The starting design is a nanobody that sits against strands and an adjoining loop of its target, a DUF2577 domain-containing protein from Betaproteobacteria. All structures and binding outcomes here are computed predictions, not laboratory measurements.

Target sequence: MESFKLSGQEGLIGTTIQIVIDKEAWLTRNKFEISSDFVGFIPKDALGARGKADEDKYPARGVPVDFDYGIVQSKCDIATRSSGVMRPRDNSGMSKFLKYSNAKIGDVVCITKTGERSFKIALVRR

Starting nanobody: QVQLQESGGGTVQPGGSLKLSCSAAPETTIRFFIMGWFRQAPGQEREFVAGIVLVVDFRYYADSVKGRFTISRDNAMNAVYLQMNSVKAEDTAVYYCAAARRGTNLANLKSYDYWGQGTQVTVSS

Here is the predicted structure of the unmutated complex.
Amino acid sequence: MESFKLSGQEGLIGTTIQIVIDKEAWLTRNKFEISSDFVGFIPKDALGARGKADEDKYPARGVPVDFDYGIVQSKCDIATRSSGVMRPRDNSGMSKFLKYSNAKIGDVVCITKTGERSFKIALVRR
Amino acid sequence: QVQLQESGGGTVQPGGSLKLSCSAAPETTIRFFIMGWFRQAPGQEREFVAGIVLVVDFRYYADSVKGRFTISRDNAMNAVYLQMNSVKAEDTAVYYCAAARRGTNLANLKSYDYWGQGTQVTVSS
């Protein structure tokens, strides 16, 4: 699966990033992560520290954004490692999404930017 | 090979309406992720008109057509439509349908792998 990065266009409304579920740990923990390659996709002020070790680079919390998972909506910042690896901070919304969609290895998490601070998430089967 | 086919182009008066259609052949098994409409007037670069992210049913429009044009799709078919209302002389162009299995941005030409041949829309008095 090929991802496509465009300088200066990652943050534009209508952009979709695709995240292949290729780790069993994501399914057992009901979480997914967003590669640091997509940092431009997220509003800069939404990036908060994942943990205390990351507070050198990120504030303890970012300004929240809206995630529409379909079956559940969530408003939270982005928990970010110093490496730039990101995930929505609200574990509950992400977990419900993965469980209810019955996510499996090879499935693709699609995240579409629908507004400056809003995103829709869907699962596409392999 | 995927082949997209546009239809519905023609001549329309300013303020009038026209509906464009685009479909892939019925035997096509490719599941598109995005579909969109672009247009090109003589001497101009091809520009985005409207697009849809199919899996989330998210529809997005160029500012120049927002409120006047509507993109829609047929869930039973690999088809997308562009309803053009309140047309203006500036809407005169060849309209192209586009699709991709994977695309990062609806408005970026490079996100699309499959293109139709184009259909002429002419807005004249």
């Amino acid at each position: 699966m090929e991802s496509f990065k465009l300088s200066g266009q990652e943050g534009l409304i209508g952009t979709t990033i695709q995240i292949v579920i290729d780790k069993e740990a994501w399914l057992t923990r009901n979480k997914f992560e967003i590669s640091s390659d997509f940092v431009g996709f997220i509003p800069k002020d939404a990036l908060g520290a994942r943990g205390k070790a990351d507070e050198d680079k990120y504030p303890a919390r970012g300004v929240p954004v809206d995630f529409d998972y379909g079956i559940v909506q969530s408003k939270c910042d982005i928990a970010t490692r110093s490496s730039g690896v990101m995930r929505p901070r609200d574990n509950s919304g992400m977990s419900k999404f993965l469980k209810y969609s019955n996510a499996k290895i090879g499935d693709v998490v699609c995240i579409t930017k629908t507004g400056e601070r809003s995103f829709k998430i869907a699962l596409v089967r392999r | 090979q995927v082949q997209l086919q546009e239809s519905g182009g023609g001549t329309v008066q300013p303020g009038g309406s026209l509906k464009l259609s685009c479909s892939a052949a019925p035997e096509t098994t490719i599941r598109f992720f995005i579909m969109g409409w672009f247009r090109q007037a003589p001497g101009q670069e091809r520009e985005f008109v409207a697009g849809i992210v199919l899996v989330v049913d998210f529809r997005y429009y160029a500012d120049s057509v927002k409120g006047r044009f509507t993109i829609s799709r047929d869930n039973a078919m690999n088809a997308v439509y562009l309803q053009m209302n309140s047309v203006k002389a500036e809407d005169t162009a060849v309209y192209y349908c586009a699709a991709a299995r994977r695309g990062t941005n609806l408005a970026n030409l490079k996100s699309y792998d499959y293109w139709g041949q184009g259909t002429q829309v002419t807005v004249s008095s």

Residues are numbered sequentially along each chain, not by an antibody scheme. The nanobody's CDR1 rests Phe33 on target Thr16 and Cys110. In CDR2, Val55, Val56, Phe58 and Tyr60 cover a patch that includes target Ile13, Thr112, Ala122 and Val124. In CDR3, Thr104 and Leu106 form backbone hydrogen bonds with target Thr16 and Gly14, while Asn105 between them bonds to target Thr15.

Each variant is made from, and compared with, the best nanobody so far, called the reference.

Gly103 in CDR3 only grazes target Thr16 and Gln18. What follows from changing glycine 103 to phenylalanine?

Result: The replacement is predicted to impair binding and is dropped. The variant cannot be placed reliably on the target, so its contacts are unknown. The loop may need glycine's small size or backbone freedom.

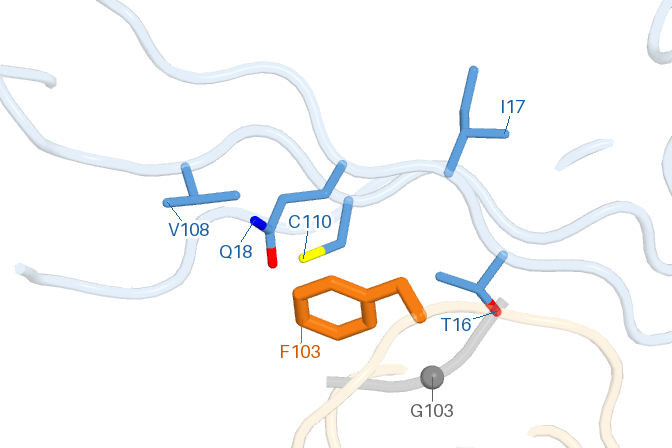
Glycine 103 to phenylalanine, with the old residue in gray, the new in orange, and target residues including Thr16, Gln18 and Cys110 in blue. In every panel, a dashed line is a polar contact in that particular model; the discussion ignores those that don't recur across predictions.

The nanobody's Leu106 lies against target Gly14 and pairs with its backbone. How does changing leucine 106 to asparagine affect the design?

Result: Predicted binding is weaker, and leucine stays. No dependable pose emerges. Asparagine could make the same backbone bond, so the likelier problem is a polar amide where a nonpolar side chain covered the target.

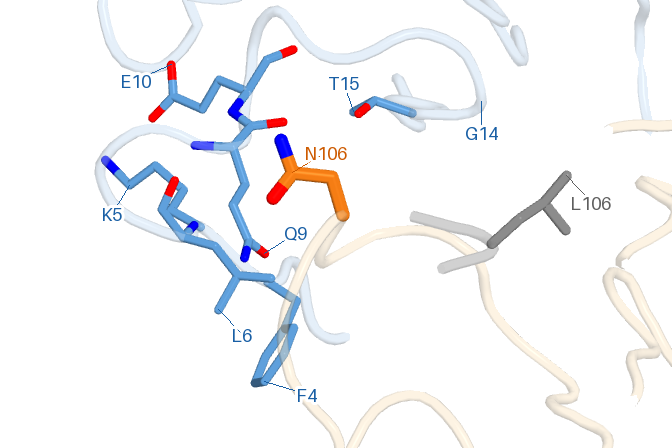
Leucine 106 to asparagine, overlaid on the reference pose, near target Leu6, Gln9, Gly14 and Thr15.

Thr104 in CDR3 bonds to target Thr16, backbone to backbone. What is the effect of changing threonine 104 to isoleucine?

Result: This is predicted to be roughly neutral, and the reference stands. Isoleucine keeps the bond and reaches target Leu6 and Gln9, while the nanobody's Val56 gains a backbone hydrogen bond to target Lys120. Added contacts alone evidently do not guarantee a better prediction.

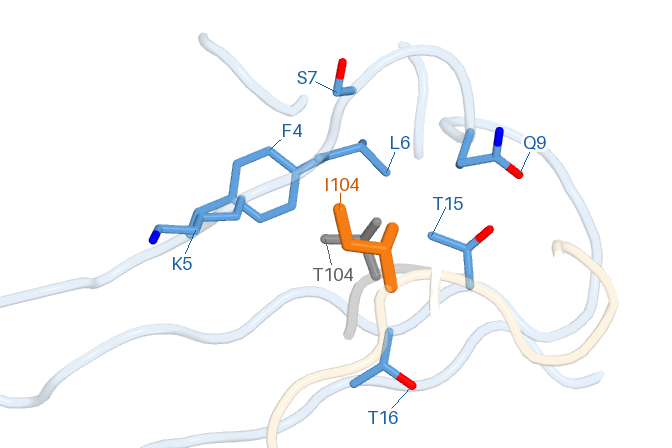
Threonine 104 to isoleucine, with target Phe4, Leu6, Gln9 and Thr16.

Phe58 in CDR2 nestles among target Ile13, Gly14, Thr112 and Thr114. What happens on changing phenylalanine 58 to tyrosine?

Result: The replacement is expected to hurt and is not kept. The variant's placement is uncertain, but tyrosine adds only a hydroxyl, which may lack room or a hydrogen-bonding partner here.

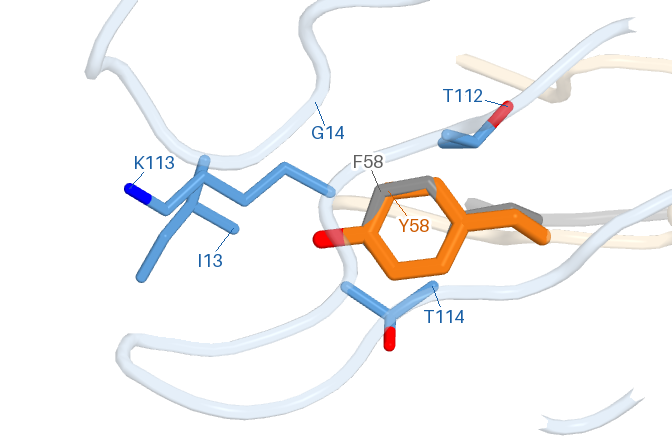
Phenylalanine 58 to tyrosine, beside target Ile13, Gly14, Thr112 and Thr114.

Arg102 in CDR3 leans on target Gln18. What if arginine 102 to threonine is combined with phenylalanine 58 to tyrosine, at the patch around target Ile13?

Result: The pair is predicted to be deleterious, and neither is retained. Again there is no trustworthy pose. Thr102 does not rescue the tyrosine variant, though its own effect is not isolated.

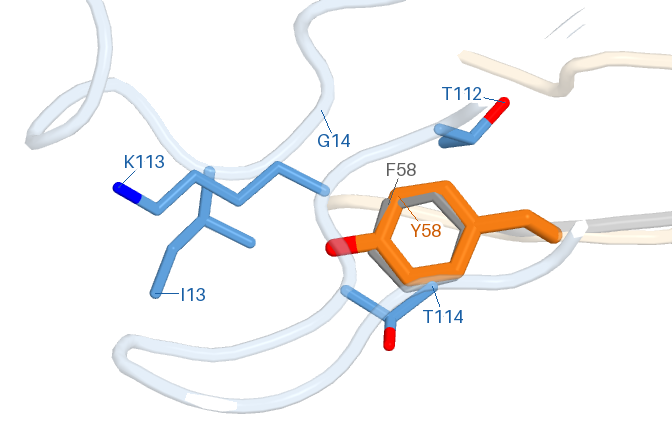
Phenylalanine 58 to tyrosine in the paired variant, with target Ile13, Gly14, Thr112 and Thr114.

Arg101 in CDR3 has no lasting contact with the target. How does the design respond to changing arginine 101 to threonine?

Result: The replacement is predicted to improve binding, and this variant becomes the reference. Threonine makes no steady contact either, so contacts do not explain the gain. An effect on loop shape or charge is possible.

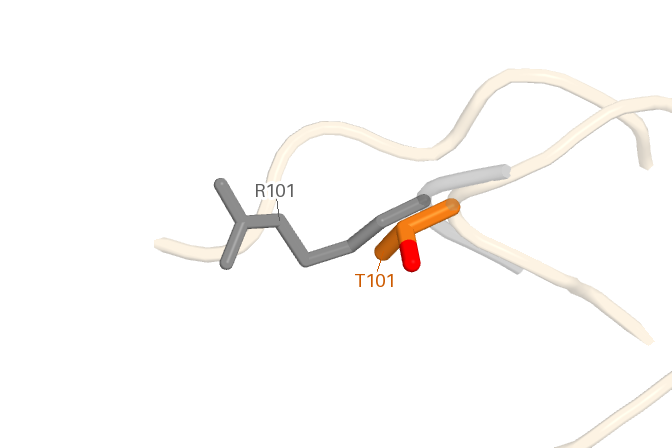
Arginine 101 to threonine, with no target residue near enough to draw.

The nanobody's Phe58 still meets target Ile13, Gly14, Thr112 and Thr114. What comes of changing phenylalanine 58 to histidine?

Result: Predicted binding is much weaker, so phenylalanine remains. The variant has no well-defined placement. Histidine and tyrosine both keep a ring while adding polarity, which suggests that this patch prefers a wholly nonpolar side chain.

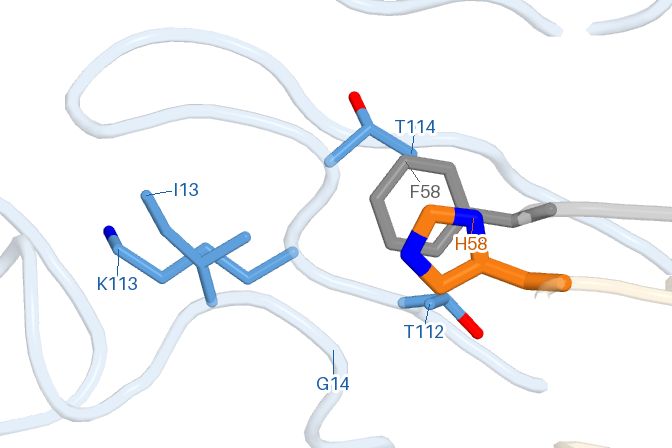
Phenylalanine 58 to histidine, among target Ile13, Gly14, Thr112 and Thr114.

Asn105 in CDR3 forms hydrogen bonds with target Thr15 and the backbone of target Ile13. What does changing asparagine 105 to phenylalanine do?

Result: It is predicted to impair binding severely and is discarded. No reliable complex is obtained. A phenyl ring cannot supply the amide's hydrogen bonds, and its bulk may also disturb the backbone pairing on either side.

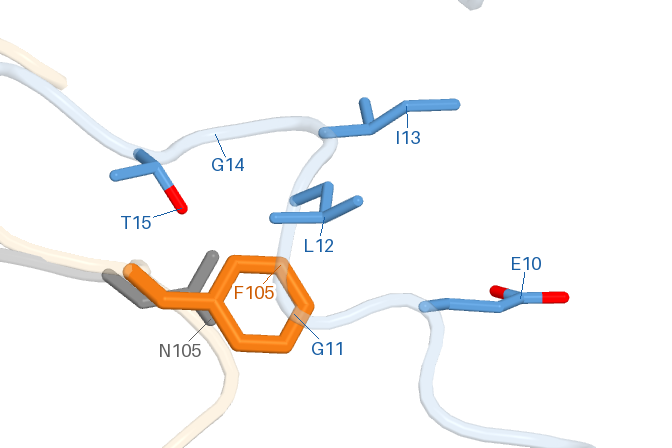
Asparagine 105 to phenylalanine, overlaid on the reference pose, beside target Gly11, Ile13, Gly14 and Thr15.

The nanobody's Arg102 now just brushes target Gln18, and its Thr104 makes backbone hydrogen bonds with target Thr15 and Thr16. What follows from changing arginine 102 to glycine and threonine 104 to glutamine?

Result: Together they are expected to help, and both enter the reference. Gly102 remains marginally in touch with target Gln18, and Gln104 keeps only the bond to target Thr16. The nanobody's Phe58 loses its contact with target Gly14. These contacts do not account for the gain, and this variant alone cannot assign it to either replacement.

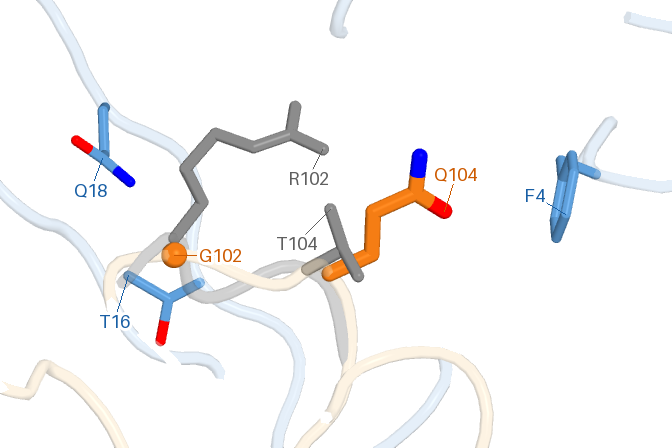
Arginine 102 to glycine and threonine 104 to glutamine, with target Phe4, Thr16 and Gln18.

In CDR2, Val53 skims target Gly14, Thr16 and Thr112, while Val55 sits on target Ala122 and Val124. How do valine 53 to isoleucine and valine 55 to phenylalanine fare together?

Result: The pair is predicted to be strongly deleterious, and both valines stay. The binding geometry is unresolved. Both replacements add bulk, so crowding is plausible, but either could be responsible.

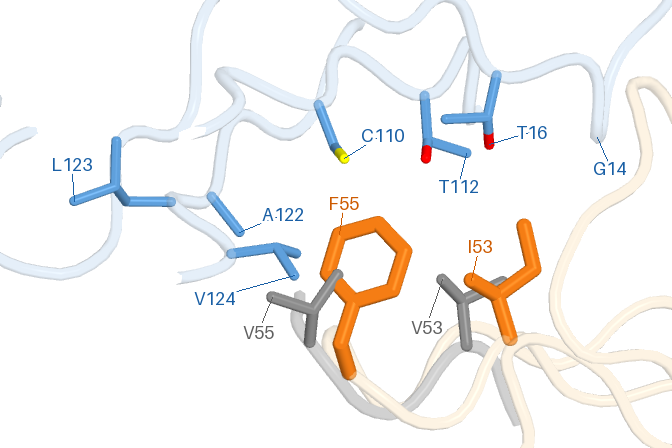
Valine 53 to isoleucine and valine 55 to phenylalanine, with target Gly14, Thr112, Ala122 and Val124.

Leu109 in CDR3 makes no persistent contact with the target. What is the effect of changing leucine 109 to arginine?

Result: Predicted binding is stronger, and Arg109 is carried forward. It also lacks a steady target partner, leaving the gain unexplained by contacts. If the position faces solvent, a charged side chain may suit it better.

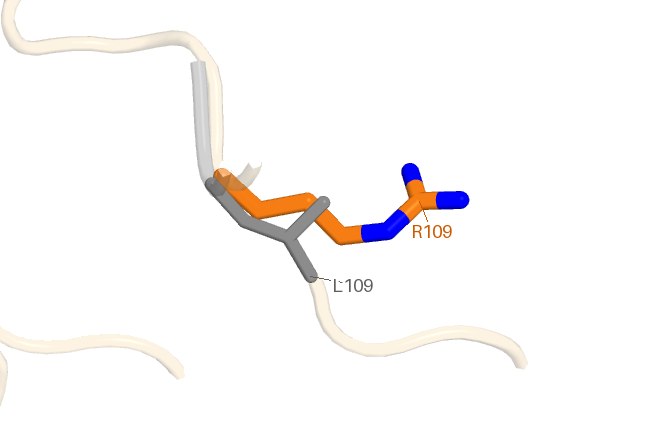
Leucine 109 to arginine, with no target residue close enough to show.

The nanobody's Gln104 now lies against target Leu6 as well as bonding to the backbone of target Thr16. What happens on changing glutamine 104 to threonine?

Result: Restoring the original residue is expected to hurt, so glutamine stays. The backbone bond survives, but the contact with target Leu6 goes. This isolates a contribution from glutamine in the present setting. Isoleucine also reaches that leucine in an earlier variant without benefit, so glutamine's length or amide may matter more than the contact itself.

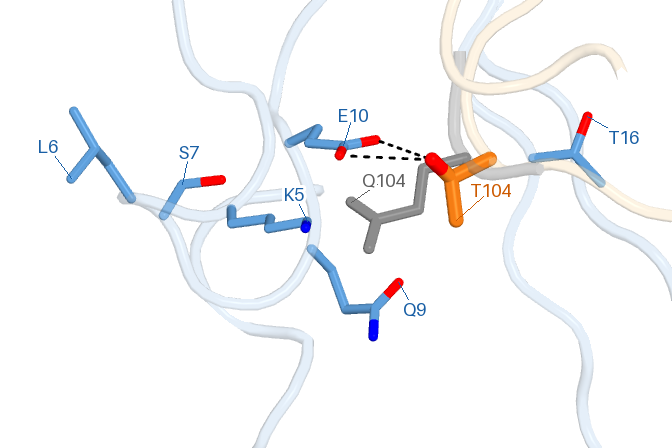
Glutamine 104 to threonine, near target Lys5, Leu6, Gln9 and Thr16.

The nanobody's Phe33 covers target Thr16 and Cys110, and its Asn105 bonds to the target's Ile13 backbone and to Thr15, which it also rests against. What comes of changing phenylalanine 33 to asparagine and asparagine 105 to serine?

Result: The combination is predicted to impair binding and is set aside. Asn33 hardly reaches target Thr16, while Ser105 bonds to the backbone of target Gly11 and has a backbone bond with target Thr15. The backbone pairing with target Thr16 shifts from the nanobody's Gln104 to Gly103. In CDR2, Val53 gains target Gly14 and Thr112, but Val55 and Val56 lose target Val124 and Ala122. The smaller side chains seem to let the interface slip, though their effects cannot be separated.

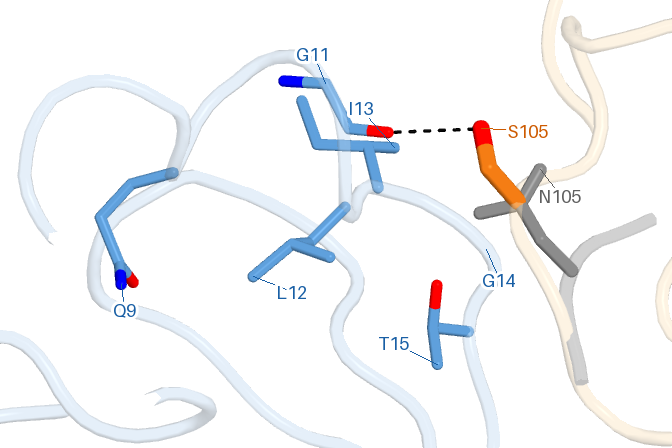
Asparagine 105 to serine, with target Gly11, Ile13 and Thr15.

Gly103 in CDR3 is only lightly in contact with target Thr16. How does changing glycine 103 to glutamine affect the design?

Result: Predicted binding is far weaker, and glycine is retained. The new side chain lies against target Gln18, but the nanobody's Val56 loses target Ala122. With both an aromatic and a polar replacement disfavored, glycine's compactness or flexibility is probably what counts.

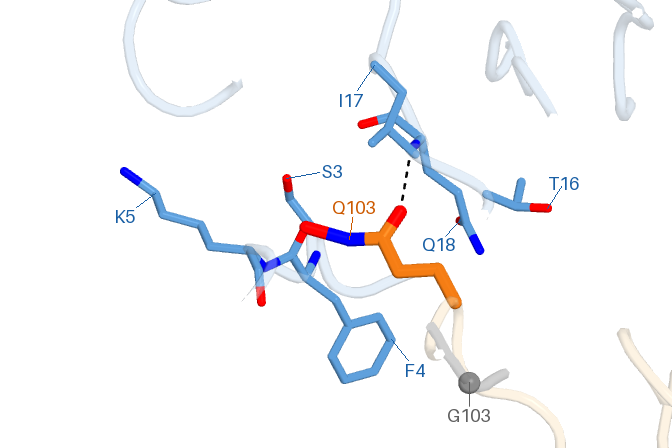
Glycine 103 to glutamine, near target Phe4, Thr16 and Gln18.

Phe33 in CDR1 rests on target Thr16 and Cys110. What does changing phenylalanine 33 to tryptophan do?

Result: It is expected to hurt greatly, and the reference is unchanged. Tryptophan keeps target Cys110 but trades Thr16 for Gln18. The nanobody's Val53 gains target Gly14 and Thr112, while its Val56 loses target Ala122. In CDR3, Gln104 and Asn105 lose their bonds to the backbones of target Thr16 and Ile13. The larger ring probably pushes the nanobody out of alignment.

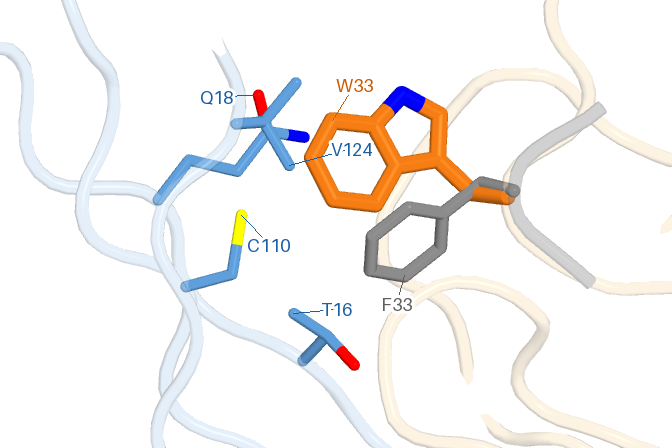
Phenylalanine 33 to tryptophan, with target Thr16, Gln18, Cys110 and Val124.

Leu106 in CDR3 still covers target Gly14 and bonds to its backbone. What follows from changing leucine 106 to valine?

Result: The replacement is predicted to be beneficial and joins the reference. Valine preserves both interactions, and the neighboring Asn105 now also settles against target Gly14. Unlike asparagine, valine is nonpolar and favors an extended backbone, which may suit pairing with a target strand.

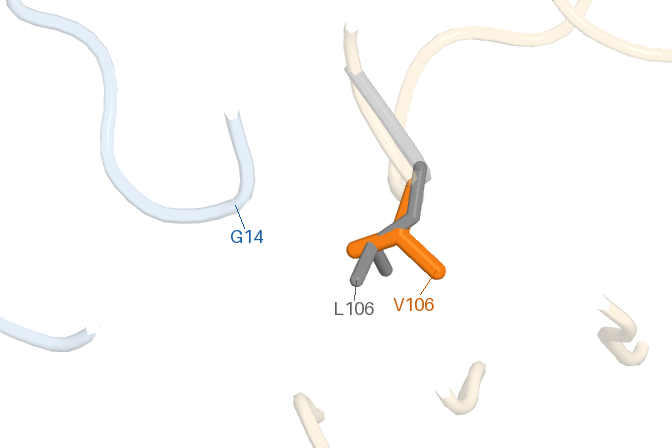
Leucine 106 to valine, beside target Gly14.

This variant is the best overall, with a confidently modelled interface and much stronger predicted binding than the starting design. It carries arginine 101 to threonine, arginine 102 to glycine, threonine 104 to glutamine, leucine 106 to valine and leucine 109 to arginine, all in CDR3.

Final nanobody: QVQLQESGGGTVQPGGSLKLSCSAAPETTIRFFIMGWFRQAPGQEREFVAGIVLVVDFRYYADSVKGRFTISRDNAMNAVYLQMNSVKAEDTAVYYCAAATGGQNVANRKSYDYWGQGTQVTVSS

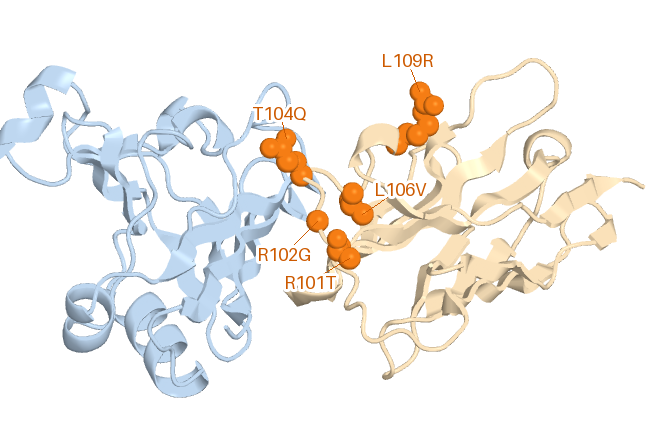
The final complex, with the target in pale blue, the nanobody in pale orange and the side chains that differ from the start as orange spheres.

Against this target, the predictions favor a CDR3 that pairs its backbone with the target strand from Gly14 to Thr16. At binder position 104 they favor glutamine, which in the final model also touches target Phe4 and Leu6 and bonds to the backbone of target Lys5. Position 105 suits asparagine, bonding to target Ile13 and Thr15, and position 106 suits a compact nonpolar residue such as valine. Binder Thr101 and Arg109 are favored without steady contacts, while the separate value of Gly102 is unknown.

The rest of the predicted interface rests on largely nonpolar packing: binder Phe33 on target Thr16 and Cys110, binder Phe58 on target Ile13, Thr112 and Thr114, and binder Val55 and Val56 on the strands around target Ala122 and Val124. Binder Tyr60 also covers target Ile13, though it and Val56 are untested.

The predictions argue against bulky residues in place of binder Gly103, tryptophan at 33, more polar rings at 58, phenylalanine at 105 and asparagine at 106. They also disfavor the paired enlargement of 53 and 55 and the paired shrinking of 33 and 105.